# Editing a nanobody against a GST C-terminal domain-containing protein

The target is a GST C-terminal domain-containing protein from Oscillatoriales, possibly a single domain of it. The binder is a 118-residue nanobody.

Target sequence: MISFYQRLQKIKEKPGLYIGYPSVSDLFIFLCGYRRACQDMGLTLSDEELQFHEFQPWLQKRFRLSTSASWAKIILLYSSDENHAFQMFFELLEEFLKSRSQIDKIGEKLEEKQIVQTSFS

Starting nanobody: QVQLQESGGGLVQAGGSLRLSCAGSGRTSYLSEMAWFRQAPGKEREFVSSINLNSGKTVYRDSVKGRFTIARDNAANAVYLQMNSLKPEDTAVYYCAAKGLSNTYHYWGQGTQVTVSS

Modelled complex:
């Protein structure tokens, strides 16, 4: 069984195979259906899926929104069309994932800043 | 989190060969592409080669085409750069880089020095 983020990566590479279009709204609906199918089969949430549940509140904070709109609708609001929003979802998800790693490694944060600054020289 | 570590750099005479390795560790399962960049002193970092980790499609900078070969081992989460017919102008620090879910190279190694003497 492939992991949740591996599935998202495959959808990004070949959206026509999984959701028909590179559409953020279709992706959202697909992921809702996927989760319900897993629940109906008695599957528990993976660590990646539990982490992904934090994407919604993280995104609301990032855009300083208090709306109840889904992450798909939020991203679409700031995008030119469904395809642009689909691409933006993956950019924002990567930003989110990097922010979770930084929180988990507070002690390494200072060392990471030094390494990044050295790498740019 | 993803960490990349290069190895295989060194000193070699012109016409010689080196094989660079890049090992990925951490959450590497969703990496989509790995690449090699290089930077010579006083010059900008430049693209060398890339490989798409799903399709296997490779891309090369024109100046290394036919001399360098990029290959992957997905089971080892590793990428290799076989460098043949090395020239003094290939002298640089070589960096491994990777894309995750975005279209940006967010993950970078520390670099490995390659020096080609005439």
């Amino acid at each position: 069984m492939i992991s949740f983020y591996q599935r998202l990566q495959k959808i990004k590479e070949k959206p026509g195979l999984y959701i028909g279009y590179p559409s953020v709204s279709d992706l959202f609906i697909f992921l809702c259906g996927y989760r319900r199918a897993c629940q109906d089969m008695g599957l528990t949430l993976s660590d990646e899926e539990l982490q992904f549940h934090e994407f919604q509140p993280w995104l609301q904070k990032r855009f300083r929104l208090s709306t109840s709109a889904s992450w798909a609708k939020i991203i679409l609001l700031y995008s030119s069309d469904e395809n642009h929003a689909f691409q933006m979802f993956f950019e924002l998800l990567e930003e989110f994932l990097k922010s979770r790693s930084q929180i988990d490694k507070i002690g390494e944060k200072l060392e990471e800043k030094q390494i990044v600054q050295t790498s740019f020289s | 989190q993803v960490q990349l570590q290069e190895s295989g750099g060194g000193l070699v005479q012109a016409g010689g060969s080196l094989r660079l390795s890049c090992a990925g560790s951490g959450r590497t399962s969703y990496l989509s592409e790995m690449a090699w960049f290089r930077q010579a002193p006083g010059k900008e970092r430049e693209f060398v080669s890339s490989i798409n980790l799903n399709s296997g499609k490779t891309v090369y900078r024109d100046s290394v085409k036919g001399r360098f070969t990029i290959a992957r081992d997905n089971a080892a989460n590793a990428v290799y750069l076989q460098m043949n017919s090395l020239k003094p102008e290939d002298t640089a620090v070589y960096y491994c880089a990777a894309k995750g879910l975005s279209n940006t190279y967010h993950y970078w190694g520390q670099g490995t020095q390659v020096t080609v003497s005439s």

The site is mostly helical, taking in target residues Y5 to E13 and F90 to S101, with E48 and Q51 nearby. Numbering is sequential along each chain and follows no antibody scheme. All structures and outcomes here are computed, and none has been tested experimentally.

Each variant is compared with its parent, the best design up to that point.

## 1. S32L

True or false: S32L changes binding very little?

Prediction: False; modelled binding deteriorates.

In the parent, this CDR1 serine rests against target Q9. With leucine, the nanobody cannot be placed reliably, so there are no new contacts to inspect. The larger side chain may simply not fit. Serine stays.

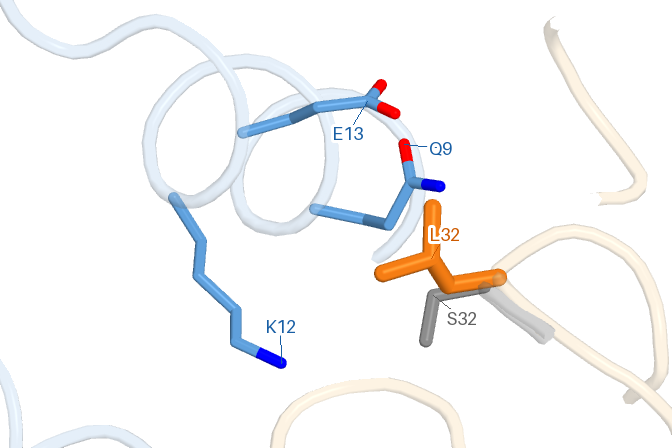
S32L beside target Q9, K12 and E13, with the old side chain gray, the new one orange and target residues blue. Only one of the repeated predictions is pictured each time, with dashes for its possible hydrogen bonds; the discussion ignores those that don't recur across predictions.

## 2. G100E

Would G100E tighten or loosen the grip on the target?

Prediction: It is expected to loosen it greatly.

G100 in CDR3 only grazes target E94, and the variant yields no trustworthy binding arrangement. Glutamate adds bulk and a negative charge near an acidic residue, and either could be responsible. The parent stands.

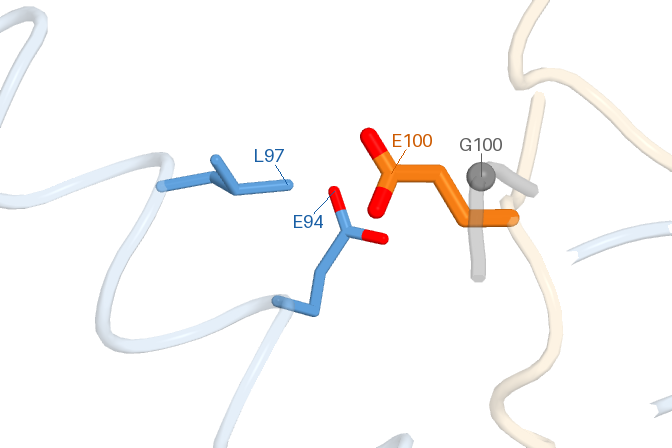
G100E laid onto the parent's pose, with target E94 and L97.

## 3. L101F

Does the L101F variant gain or lose affinity?

Prediction: It gains a great deal of computed affinity.

Leucine at this CDR3 position touches target Q9, F90 and L93. Phenylalanine keeps those contacts and also reaches Y5, L8 and L97, while its backbone still hydrogen-bonds to target K12 and E94. The ring seems to fill a hydrophobic pocket between the helices more completely.

Nearby bonds shift too. The backbones of binder Y30 and G100 now bond to target Q9, and binder N52 to target E13. Binder N54 lets go of Q9, and binder S102 of K12 and E91. This variant becomes the parent.

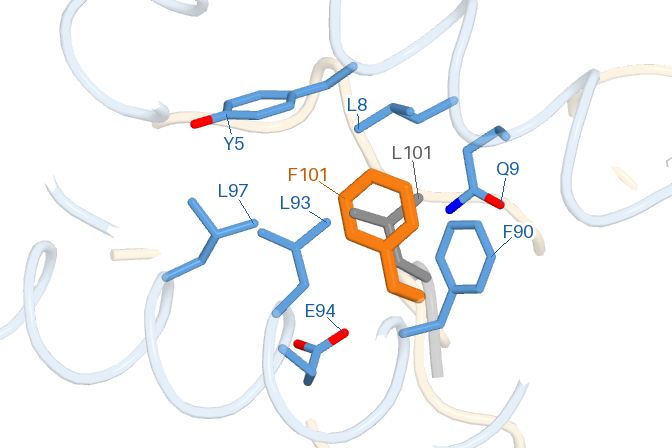
L101F among target Y5, L8, Q9, F90, L93, E94 and L97.

## 4. R27L

In which direction, if any, does R27L move binding?

Prediction: Neither; modelled binding stays about level.

Arginine in CDR1 forms a salt bridge with target E48. Leucine gives that up and leans on target Y5, while binder H106 picks up contact with target K98. The trade appears roughly even, and the edit is not kept.

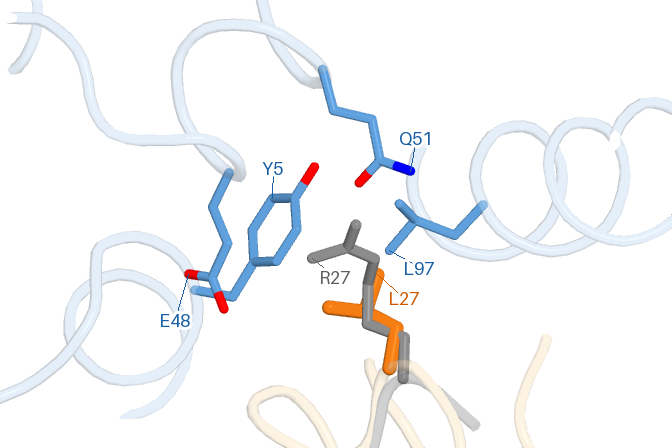
R27L with target Y5, E48, Q51 and L97.

## 5. Y30I

Does Y30I bind better or worse than the parent?

Prediction: Better; computed binding improves.

Tyrosine in CDR1 lies against target Y5 and L97. Isoleucine loses L97 but retains Y5 and the backbone hydrogen bond to target Q9, and binder S29 gains contact with target Q6. A more compact hydrophobic side chain may let the loop settle better. The parent now carries Y30I+L101F.

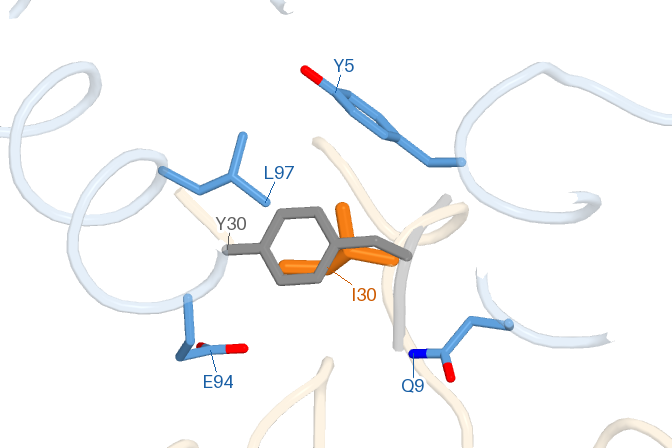
Y30I with target Y5, Q9, E94 and L97.

## 6. N103S

True or false: N103S makes little difference to binding?

Prediction: True; the model puts it about level with the parent.

This CDR3 asparagine hydrogen-bonds to target K12. Serine bonds to target E91 instead, and the backbone bond to E91 survives. One polar contact apparently substitutes for another. The parent keeps asparagine.

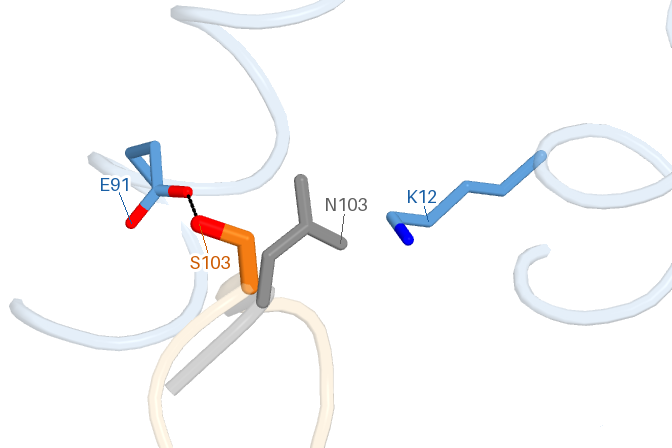
N103S with target K12 and E91.

## 7. S29G

Would S29G strengthen or weaken the nanobody's hold?

Prediction: It is expected to weaken it.

Serine in CDR1 sits against target Q6 and hydrogen-bonds to target E48. Glycine makes only a backbone-to-backbone bond with Q6, and binder S102 loses a bond to target E91. The missing hydroxyl and a floppier loop could both contribute. The edit is dropped.

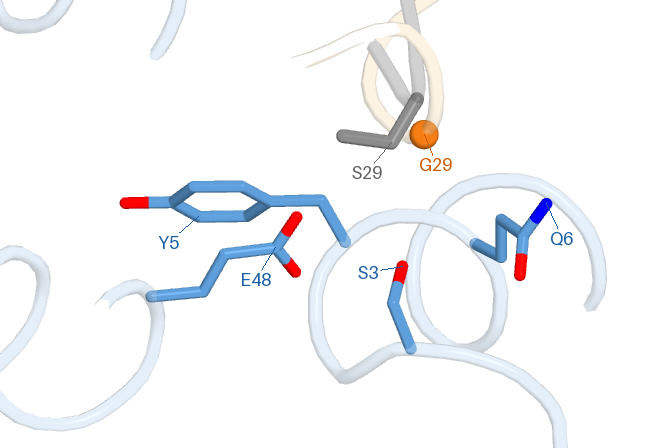
S29G with target S3, Y5, Q6 and E48.

## 8. N52Y

Is affinity gained or lost with N52Y?

Prediction: Neither; computed affinity is about unchanged.

The CDR2 asparagine hydrogen-bonds to target E13, whereas tyrosine finds no lasting contact. That suggests the bond contributes little, as is common when water can take a polar partner's place. The parent stands.

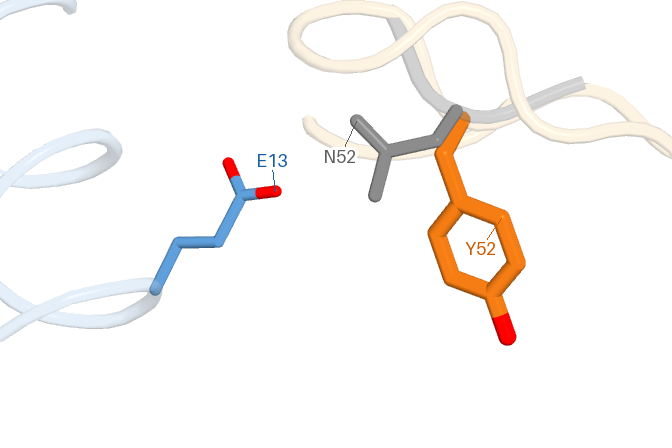
N52Y with target E13.

## 9. L31H

Which way, if either, does L31H shift binding?

Prediction: Downward; modelled binding deteriorates.

Both side chains at this CDR1 position only brush target Q9, so the direct contacts do not explain the result. Binder S102 does lose its hydrogen bond to target E91, which may reflect an indirect shift. Leucine stays.

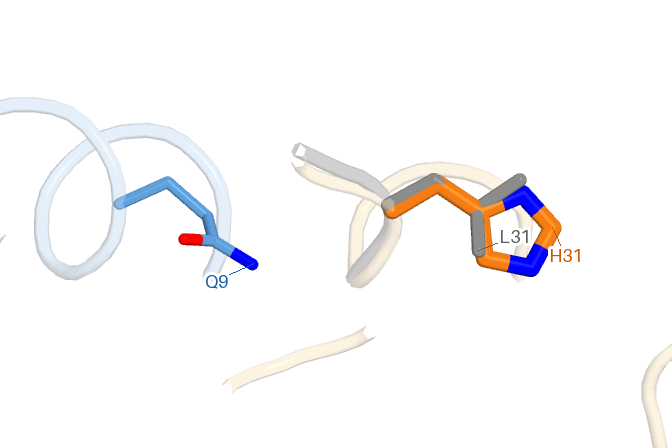
L31H with target Q9.

## 10. R27H

Is R27H a better or worse binder than the parent?

Prediction: Neither; it is expected to bind about the same.

In this parent, R27 rests on target Y5 and lacks the earlier salt bridge. Histidine leaves Y5 and makes only glancing contact with target Q51, which suggests arginine adds little here. The edit is not carried forward.

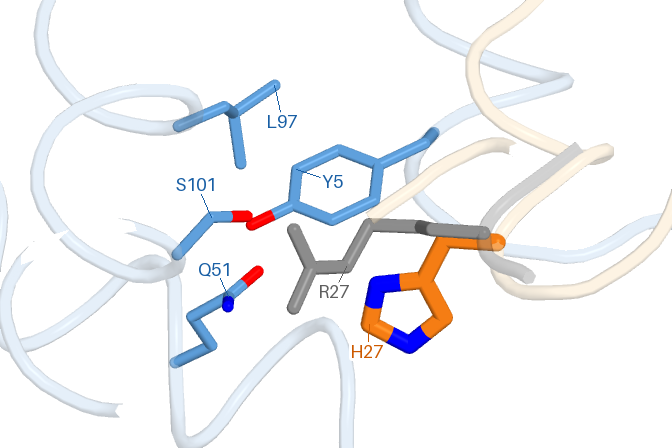
R27H with target Y5, Q51, L97 and S101.

## 11. G100N

True or false: G100N leaves binding much as it is?

Prediction: False; computed binding deteriorates sharply.

The glycine backbone hydrogen-bonds to target Q9, but with asparagine no dependable complex emerges. Since neutral asparagine fares badly just as glutamate does, charge alone is an unlikely explanation. The position probably lacks room for these side chains or needs a backbone shape that favors glycine. G100 stays.

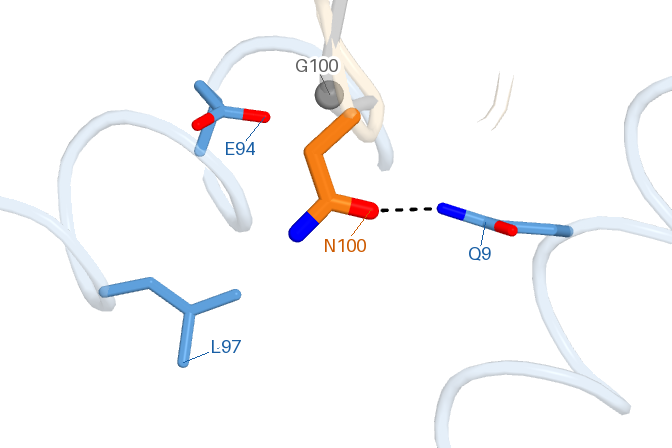
G100N with target Q9, E94 and L97.

## 12. F101I

Would F101I make the grip tighter or looser?

Prediction: The modelled grip is much looser.

Isoleucine keeps the backbone bonds and still touches target Y5, Q9, F90 and L93. It adds E94 but no longer reaches L8 or L97. Binder S29 also loses target Q6, and new contacts from binder R27 and S102 do not compensate. Like leucine, isoleucine seems too small for the pocket. Phenylalanine stays.

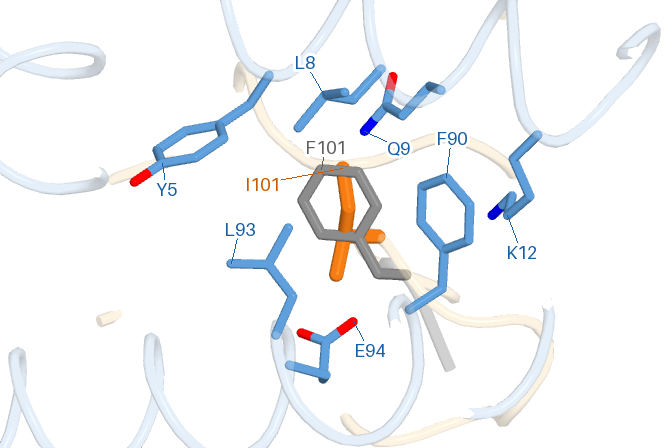
F101I among target Y5, L8, Q9, K12, F90, L93 and E94.

## 13. S29Y

Does S29Y raise or lower affinity?

Prediction: It lowers computed affinity by a wide margin.

Tyrosine lies against target Y5 and E48, giving up serine's contact with Q6 and its hydrogen bond to E48. Binder R27 also comes off Y5, perhaps crowded out by the ring. Together with S29G, this points to a position suited to a small hydrogen-bond donor. Serine stays.

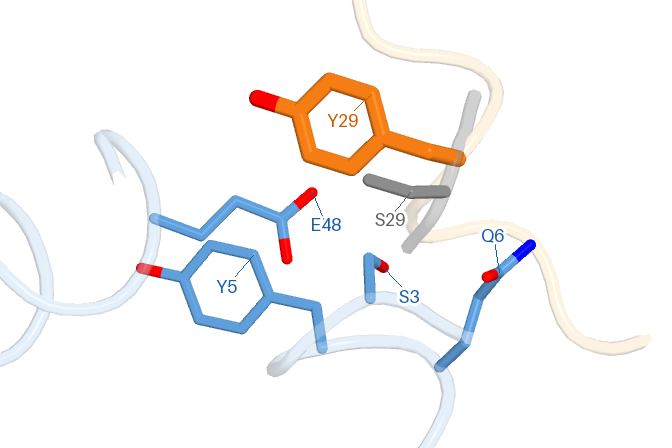
S29Y with target S3, Y5, Q6 and E48.

## 14. R27L

On the current parent, which way, if either, does R27L move binding?

Prediction: Upward; modelled binding improves.

Arginine touches target Y5, while leucine fits against both Y5 and E48. The same edit is neutral in variant 4, whose parent differs only in having Y30. There it costs a salt bridge; here there is none to lose, which may turn the nonpolar packing into a net gain. R27L joins the parent.

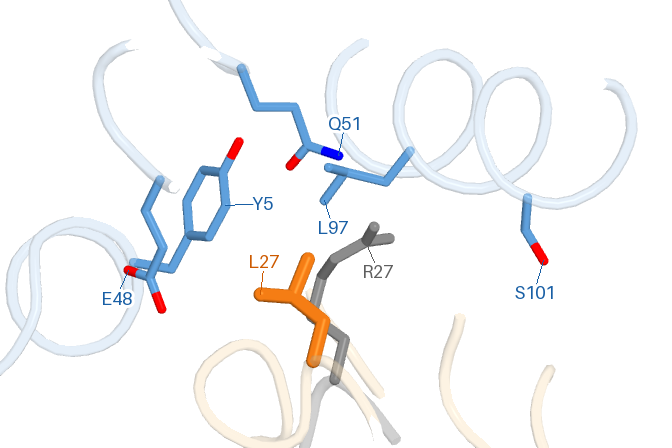
R27L with target Y5, E48, Q51, L97 and S101.

## 15. H106A

Would H106A bind better or worse than the parent?

Prediction: Neither; expected binding is about the same.

Histidine in CDR3 contacts target E94 and K98 and hydrogen-bonds to the lysine. Alanine hardly reaches either, and binder S102 loses its bonds to target E91 and E94. Binder Y107 gains contact with K98, which may partly compensate, though the contacts do not fully explain the tolerance. Histidine is retained.

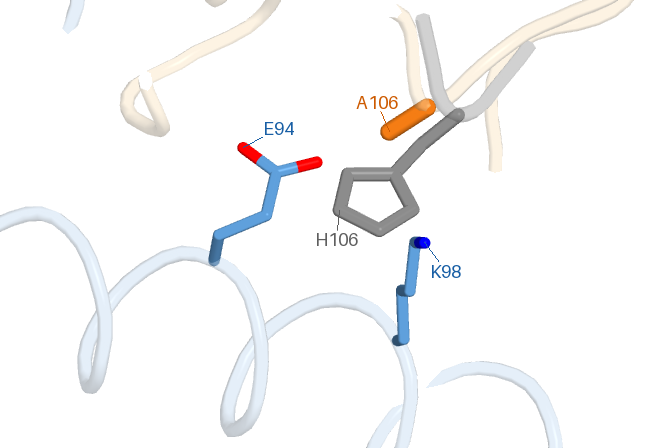
H106A with target E94 and K98.

## 16. S102Y

True or false: S102Y has little effect on binding?

Prediction: False; modelled binding falls steeply.

This CDR3 serine hydrogen-bonds to target E91 and, through its backbone, to target E94. Tyrosine touches both glutamates but makes neither bond. H106A loses the same bonds at little predicted cost, so the ring's bulk, right beside binder F101, is probably part of the problem. The parent stands.

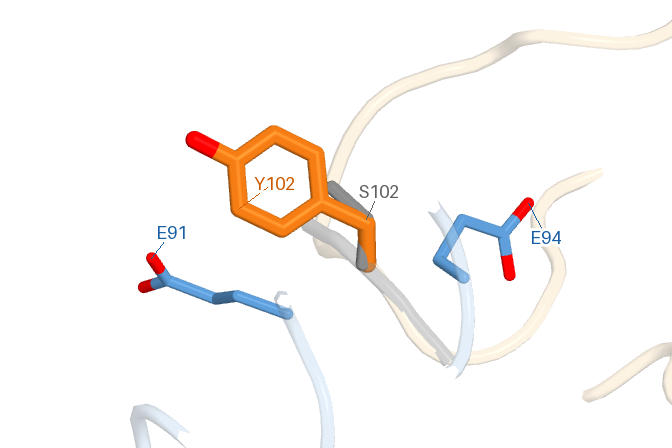
S102Y with target E91 and E94.

## What this target wants

The best design is R27L+Y30I+L101F. It is predicted to bind far better than the starting nanobody, with moderate confidence in the modelled interface.

Final sequence: QVQLQESGGGLVQAGGSLRLSCAGSGLTSILSEMAWFRQAPGKEREFVSSINLNSGKTVYRDSVKGRFTIARDNAANAVYLQMNSLKPEDTAVYYCAAKGFSNTYHYWGQGTQVTVSS

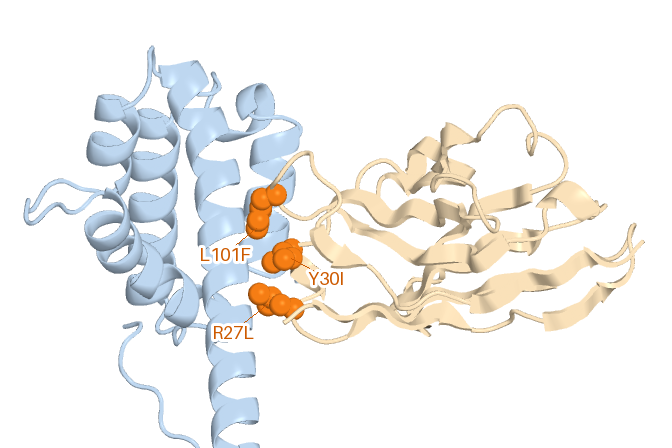
The final complex, with the target pale blue, the binder pale orange and the side chains changed by R27L+Y30I+L101F as orange spheres.

Above all, the predictions favor phenylalanine at binder position 101, where its ring meets target Y5, L8, Q9, F90, L93 and L97 and its backbone bonds to K12 and E94. They favor small neighbors around it: glycine at 100, bonding to target Q9, and serine at 102, facing target E91 and E94.

In CDR1, they favor aliphatic side chains against target Y5, namely isoleucine at 30 and, with that in place, leucine at 27. Between them, serine at 29 offers a hydrogen bond to target E48. Binder positions 52, 103 and 106 each tolerate the one replacement tried, while the contacts from binder Q1 and Y107 remain untested.

The predictions argue against enlarging binder positions 29, 32, 100 or 102, stripping the side chain from 29, putting histidine at 31, or exchanging the ring at 101 for a smaller aliphatic side chain.